Editing a minibinder against the chaperone PapD

The target is the chaperone protein PapD from Yokenella regensburgei.

Target sequence: MKLRGQVISAALGGALWLLGPTADATVTPDRTRVIFDAGQPSLSLTVINDDPTSPALAQAWLENEKGARTGLPLAVVPPVQRLEAGARSLVRITALPTASTLPADRESLFYFNLRGIPPRADKPNVLQLAVQTRVKLFWTDPAPVDDPAL

Starting binder: NFILAFLTIKDEDIEFYFYFYYNNDDDDDDDDDLEKIFRKILKIALKIAKKYKKDDDDDDDTKFWLEFQPDDDDDVYVKEFTFKELKKLLKKLQ

Modelled complex:
């Protein structure tokens, strides 16, 4: 590995003292695969703050198969919410009107992302951990293409 | 003034991204503190990777990327490690 310039020396000397506690904020979804039935207007999933001692922000968003975050036929509500230590909450994924343009003859692949953001550390020398989980979301029509999901 | 380290665990259905951030502090010229920070990051990364893998095979799909970005948003230096390389590095830092 080659580092550009003398950055390691400067960063090590100034920025890297950490002996304090680590915030282990992990916000995780209740499933490793999300199946959105095209016949339903929405689906809910549970998100959990696994940290027994600290609150976290749960940030949720979608990507299409190519990683784009905008212009999607699905929306996440809420995109951000606070979860108290050990708390559970819901995230809803809702079909937008443009979802009617998704192919009916095959699954469409999206990704659901969930990131736990720990509280802002006001003190120096705190190592923080943010965990992001990315799971496949399949938009699926249980009926054949020529059938009633119109 | 951040250590930015990045660990990815991927399989067919799920990907985990672990971001490690460090708040800055006043001046101190003790290099041992840096080693302690990296050792802690590696221990956390190995603990997470071991929990997710749940098996003991030698073939390790787990990747650990150490990303280091100085004060600006221009250059990001990235080093990729396998699970085996992470274990070897942690042992060396002991």
């Amino acid at each position: 590995m080659k580092l550009r310039g003398q950055v390691i020396s400067a960063a090590l000397g100034g920025a890297l003292w950490l002996l304090g506690p680590t915030a282990d904020a992990t916000v995780t979804p209740d499933r490793t695969r999300v199946i959105f039935d095209a016949g339903q207007p929405s689906l809910s999933l549970t998100v959990i703050n696994d940290d027994p001692t600290s609150p976290a922000l749960a940030q949720a968003w979608l990507e299409n198969e190519k990683g784009a975050r905008t212009g999607l036929p699905l929306a996440v509500v809420p995109p951000v919410q606070r979860l108290e230590a050990g708390a559970r909450s819901l995230v809803r994924i809702t079909a937008l009107p443009t979802a009617s343009t998704l192919p009916a003859d095959r699954e469409s692949l999206f990704y659901f992302n969930l990131r736990g953001i720990p509280p802002r550390a006001d003190k120096p020398n705190v190592l923080q951990l943010a965990v992001q989980t990315r799971v496949k979301l399949f938009w699926t029509d249980p009926a054949p293409v020529d059938d009633p999901a119109l | 003034n951040f250590i930015l380290a990045f660990l990815t665990i991927k399989d067919e259905d799920i990907e985990f991204y672990f971001y490690f951030y460090y708040n800055n502090d006043d001046d101190d010229d003790d290099d041992d503190d840096l080693e302690k920070i990296f050792r802690k990051i590696l221990k956390i990364a190995l603990k997470i990777a071991k929990k997710y893998k749940k098996d003991d095979d030698d073939d390790d799909d787990t990747k650990f990327w150490l990303e280091f970005q100085p004060d600006d948003d221009d250059d990001v230096y990235v080093k990729e490690f396998t699970f085996k390389e992470l274990k070897k590095l942690l042992k060396k830092l002991q």

All structures and outcomes here come from computational prediction, and none is measured.

The first step is N1L/Y19R, which leaves predicted binding about the same. Binder position 1 makes no steady contact either way. In the binder's second strand, Y19 rests on target A130 and Q132 and hydrogen-bonds to Q132. Arginine gives this up and sits near the like-charged target R115, but keeps the backbone hydrogen bond to A130, which may matter more. The starting design remains the reference against which edits are compared.

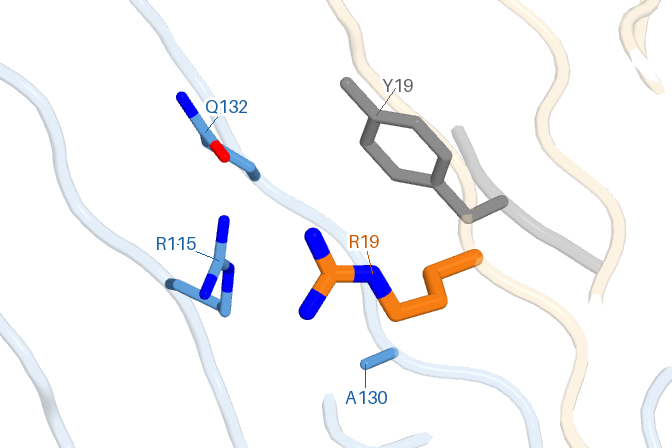
Y19R beside target R115, A130 and Q132, with the old side chain gray, the new one orange and target residues blue. The close-ups each come from a single predicted structure, whose polar contacts are dashed; the description keeps to bonds found in a majority of the models.

After I14D/K36W/K40Q, predicted binding is greatly reduced. The variant has no reliable pose, so only the old contacts offer clues. Strand residue I14 lies against target T32, T133 and V135, and helix residue K40 against target L127, while K36 has no steady partner. A charge in place of I14 is plausibly costly, though no edit is isolated.

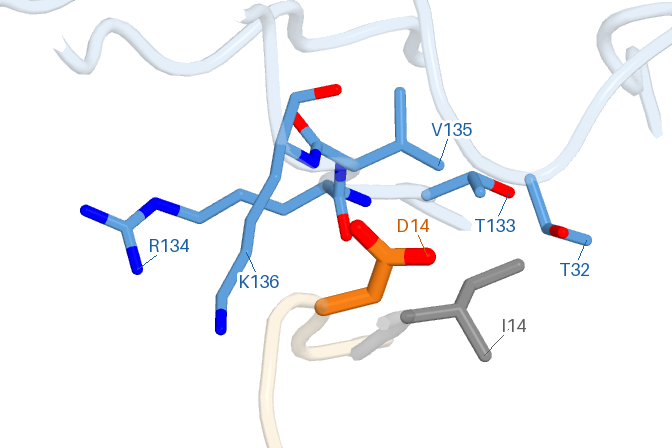
I14D laid onto the earlier design's pose, near target T32, T133 and V135.

With F2V/I3L, the modelled binder holds the target about as firmly as before. Neither loop position makes steady contact, before or after. The pose shifts and picks up contacts elsewhere, including binder F20 on target L127, but the reference stays.

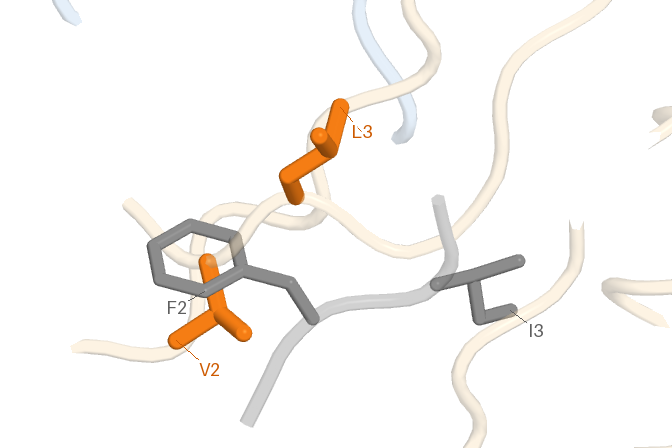
F2V/I3L, with the old binder laid onto the new pose and no target residue close enough to draw.

Checked in silico, E15G/F18Y looks like a downgrade, and no dependable pose emerges. In the reference strand, E15 pairs its backbone with target R134 and forms a salt bridge to it, while F18 covers target L129 and V131. Glycine removes the charge and makes a strand more flexible, and tyrosine brings a hydroxyl to a nonpolar patch. Either could be responsible.

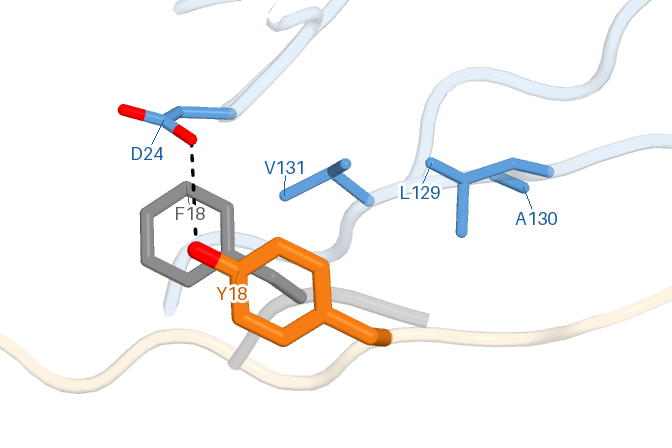
F18Y near target D24, L129, A130 and V131.

Given F2L/F16V/F18L, the model expects essentially unaltered binding. Position 2 still has no steady contact. Binder V16 only grazes target V131 and Q132, where F16 leaned on T133, but L18 still covers target L129 and V131. That patch apparently does not require a ring. The reference is unchanged.

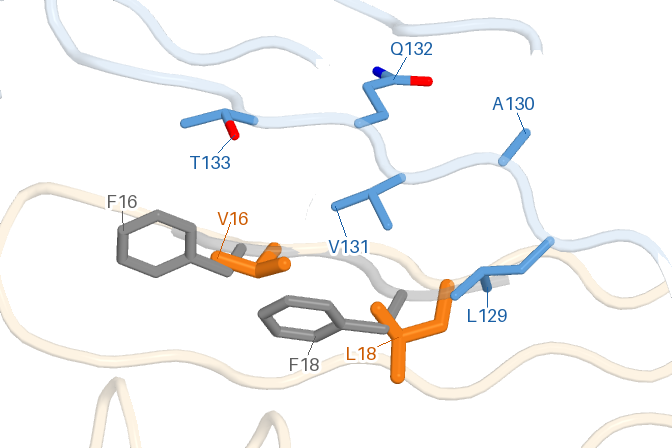
F16V/F18L beside target L129, V131, Q132 and T133.

Put simply, Y21F/D25E is predicted to make the binder stick more tightly. Strand position 21 keeps its backbone bond to target Q128 and, without the hydroxyl, now nestles against Q128 and P118. Loop position 25 touches target P124 as before. The new packing is a plausible cause, though the shifted pose also brings binder I14 and F16 against target L3. This variant becomes the reference.

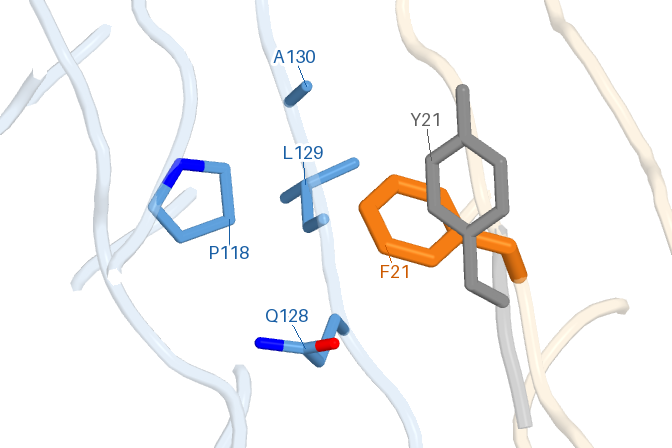
Y21F near target P118 and Q128, with the old binder laid onto the new pose.

After F18I/F21W/I44F, predicted binding is improved. Binder W21 extends its packing to target L129 and A130 and adds a hydrogen bond to Q128, as suits a larger ring with a polar NH. Binder I18 keeps target V131 but leaves L12, while helix position 44 moves from target L19 onto T26, L129 and V131. In the new pose, binder K47 and K51 form salt bridges with target D24 and D50, respectively. The edits share the credit, and all are carried forward.

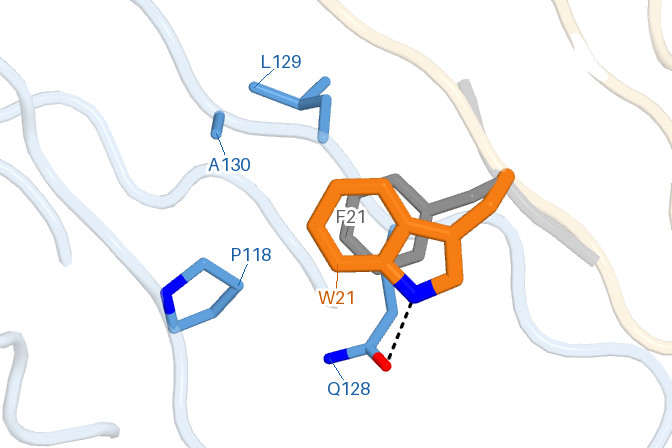
F21W beside target P118, Q128, L129 and A130.

With D13E/K36R, the modelled binder holds the target more firmly. Loop position 13 loses its salt bridge to target R33 and merely brushes target T32 and R134 through K136, and position 36 still has no steady partner. The pose shifts, but these contacts do not explain the gain. Both edits join the reference.

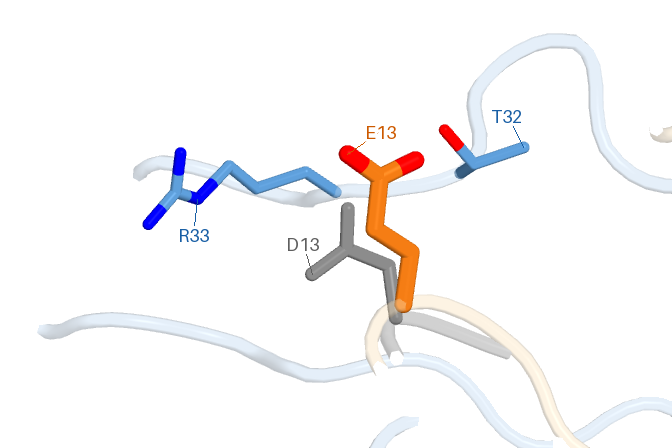
D13E near target T32 and R33.

Checked in silico, I18Y/F20I/W21F looks like a large downgrade, with no trustworthy pose. In the reference, I18 covers target L129 and V131, F20 covers L127 and L129, and W21 spans P118 and Q128 through A130. Adding a hydroxyl while shrinking both neighbouring side chains may disrupt the strand's nonpolar core of contacts.

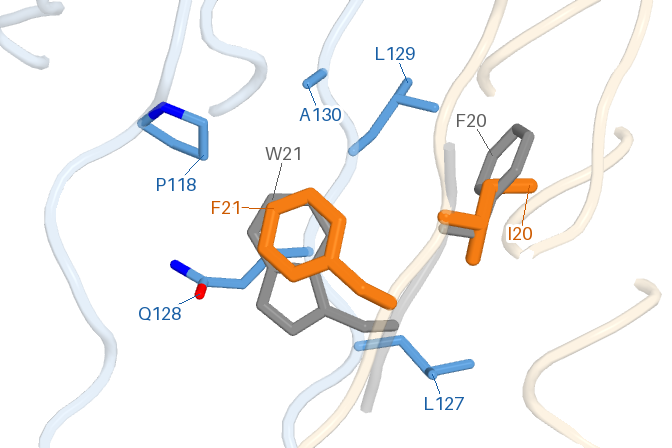
F20I/W21F near target P118, L127, Q128, L129 and A130.

Given F16Q/Y19D/K40S, the model expects greatly diminished binding. Binder Q16 stays on target T133 and adds a hydrogen bond, and D19 keeps the backbone bond to target A130 while gaining a salt bridge to R115. Binder S40 hardly reaches target L127, whereas lysine's long chain lay against both P21 and L127. The new polar contacts evidently do not rescue this combination.

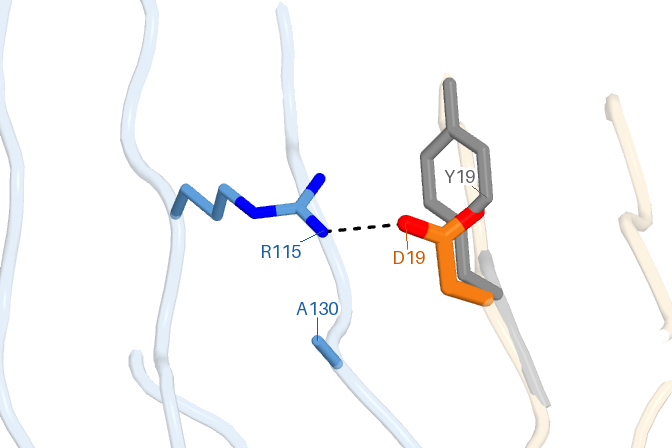
Y19D beside target R115 and A130.

Put simply, Y19D/D33E is predicted to make the binder stick much less tightly. Loop position 33 has no steady contact in either form, so suspicion falls on D19, despite its salt bridge to target R115 and intact backbone bond to A130. The contacts do not explain the loss. One inference is that aspartate suits a β-strand poorly, unlike the tyrosine and arginine tolerated here.

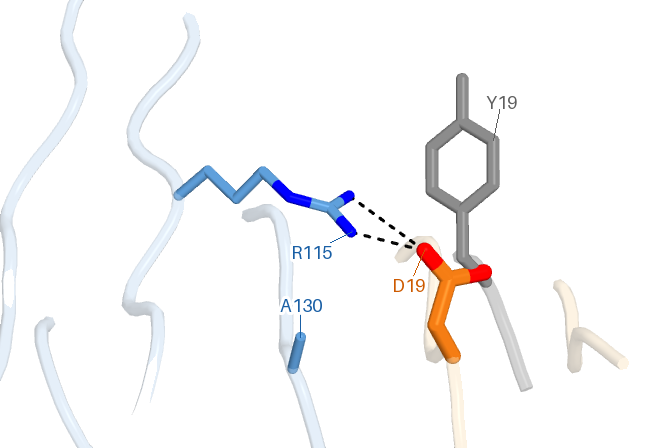
Y19D with target R115 and A130.

After I18Y/W21F, predicted binding is sharply reduced. Binder Y18 still covers target L129 and V131, and F21 keeps tryptophan's packing partners but loses the extra hydrogen bond to target Q128. As the pose shifts, binder F16, K40 and F44 lose contact with target T133, L127 and V131, respectively. The bulkier Y18 may crowd the interface, but its effect cannot be separated from that of W21F.

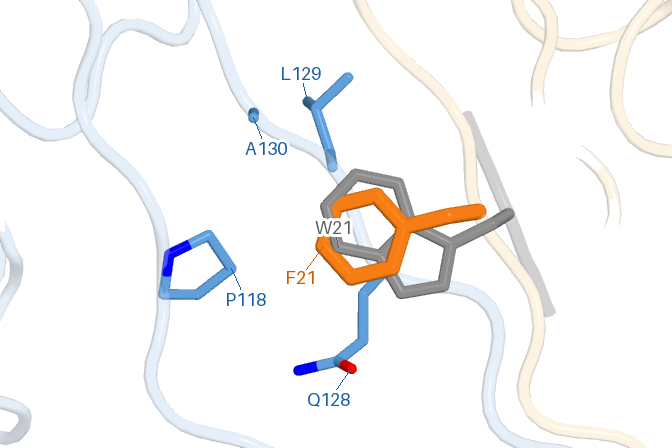
W21F beside target P118, Q128, L129 and A130.

With Y19D/W21F/K40S, the modelled binder holds the target far less firmly. Binder D19 again pairs with target R115. F21 retains target P118 and Q128 but gives up L129, A130 and the extra hydrogen bond, and S40 trades target P21 and L127 for L129. Contacts also slip at both ends of the strand. Y19D is already suspect, so this says little about the other edits.

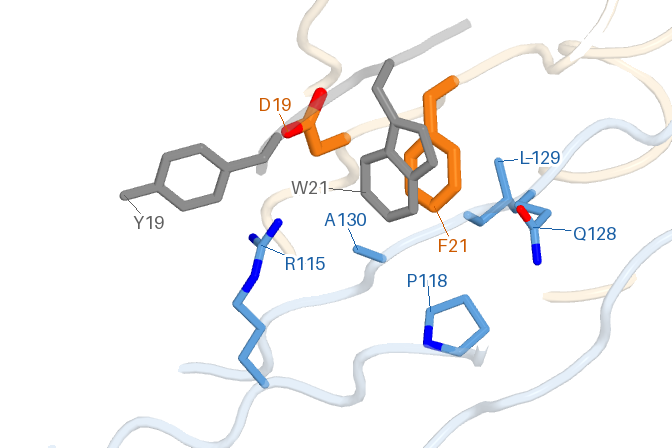
Y19D/W21F near target R115, P118, Q128 and A130.

Checked in silico, F20I/W21F looks like a major downgrade. Binder I20 only skims target L127 and L129, which phenylalanine covered, and F21 keeps only target Q128. The helix also loses F44's contact with target V131 and the K47 and K51 salt bridges. Large rings at these adjacent positions may help seat the whole binder.

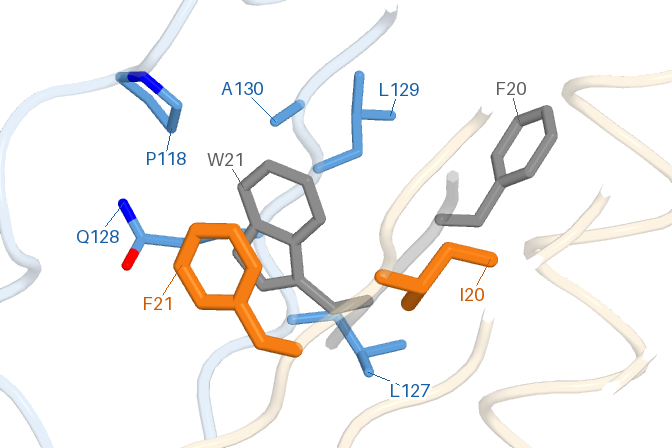
F20I/W21F with target P118, L127, Q128 and L129.

Given Y17I/F44E, the model expects much weaker binding. Binder I17 preserves tyrosine's backbone bond to target Q132 and its packing on Q132 and R134. Binder E44 scarcely meets target L127 and L129, where F44 covered L129 and V131, and the helix salt bridges disappear. A charge facing this nonpolar patch is the likelier cause, although it is not tested alone.

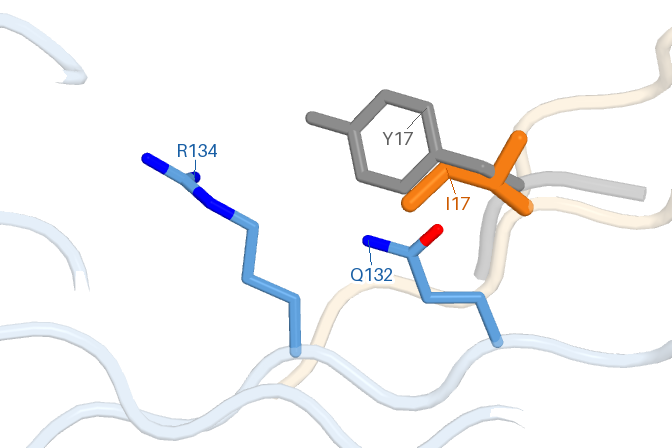
Y17I beside target Q132 and R134.

Put simply, E12P/W21F is predicted to make the binder stick far less tightly. Loop position 12 loses its backbone hydrogen bond to target K136, consistent with proline's constrained backbone and missing NH. Binder F21 loses target A130 and the extra bond to Q128, and binder K47 parts from target D24. Every variant with W21F fares much worse, which points to tryptophan's value, though that edit always has company.

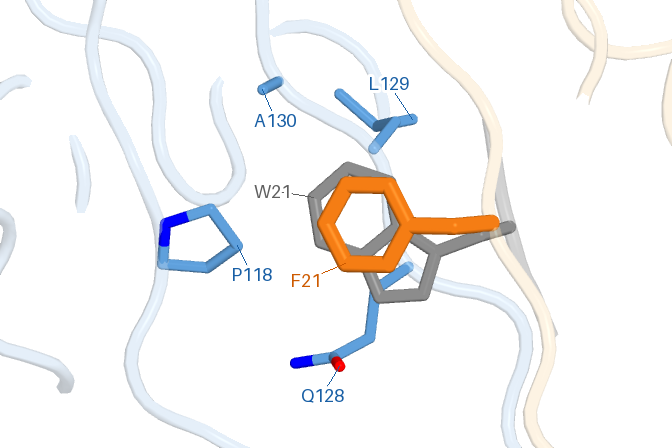
W21F near target P118, Q128, L129 and A130.

The best design is the reference from the eighth step. It differs from the start by D13E/F18I/Y21W/D25E/K36R/I44F, has a confidently modelled interface, and is predicted to bind far better.

Final binder: NFILAFLTIKDEEIEFYIYFWYNNEDDDDDDDDLERIFRKILKFALKIAKKYKKDDDDDDDTKFWLEFQPDDDDDVYVKEFTFKELKKLLKKLQ

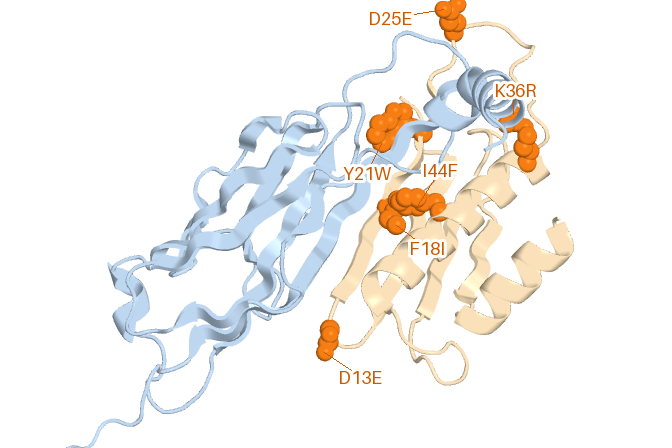
The final complex, with the target pale blue, the binder pale orange and side chains that differ from the start as orange spheres.

The predictions favor a binder that lays a strand alongside target N125 through K136, with binder positions 15, 17, 19, 21 and 23 pairing backbone to backbone with target R134, Q132, A130, Q128 and N125. Between these, they favor nonpolar side chains: isoleucine at 14 against target T133 and V135, isoleucine, leucine or phenylalanine at 18 against L129 and V131, and phenylalanine at 20 against L127 and L129. Tryptophan is preferred at 21, where it reaches target P118 and hydrogen-bonds to Q128. From the helix, F44 adds to the nonpolar cover and K40 rests on target L127. Binder E15, K47 and K51 supply salt bridges to target R134, D24 and D50.

The predictions disfavor aspartate at binder position 19, even with its salt bridge. On evidence from combined edits, they also argue against acids at 14 and 44, tyrosine at 18, smaller side chains at 20, 21 and 40, glycine at 15 and proline at 12.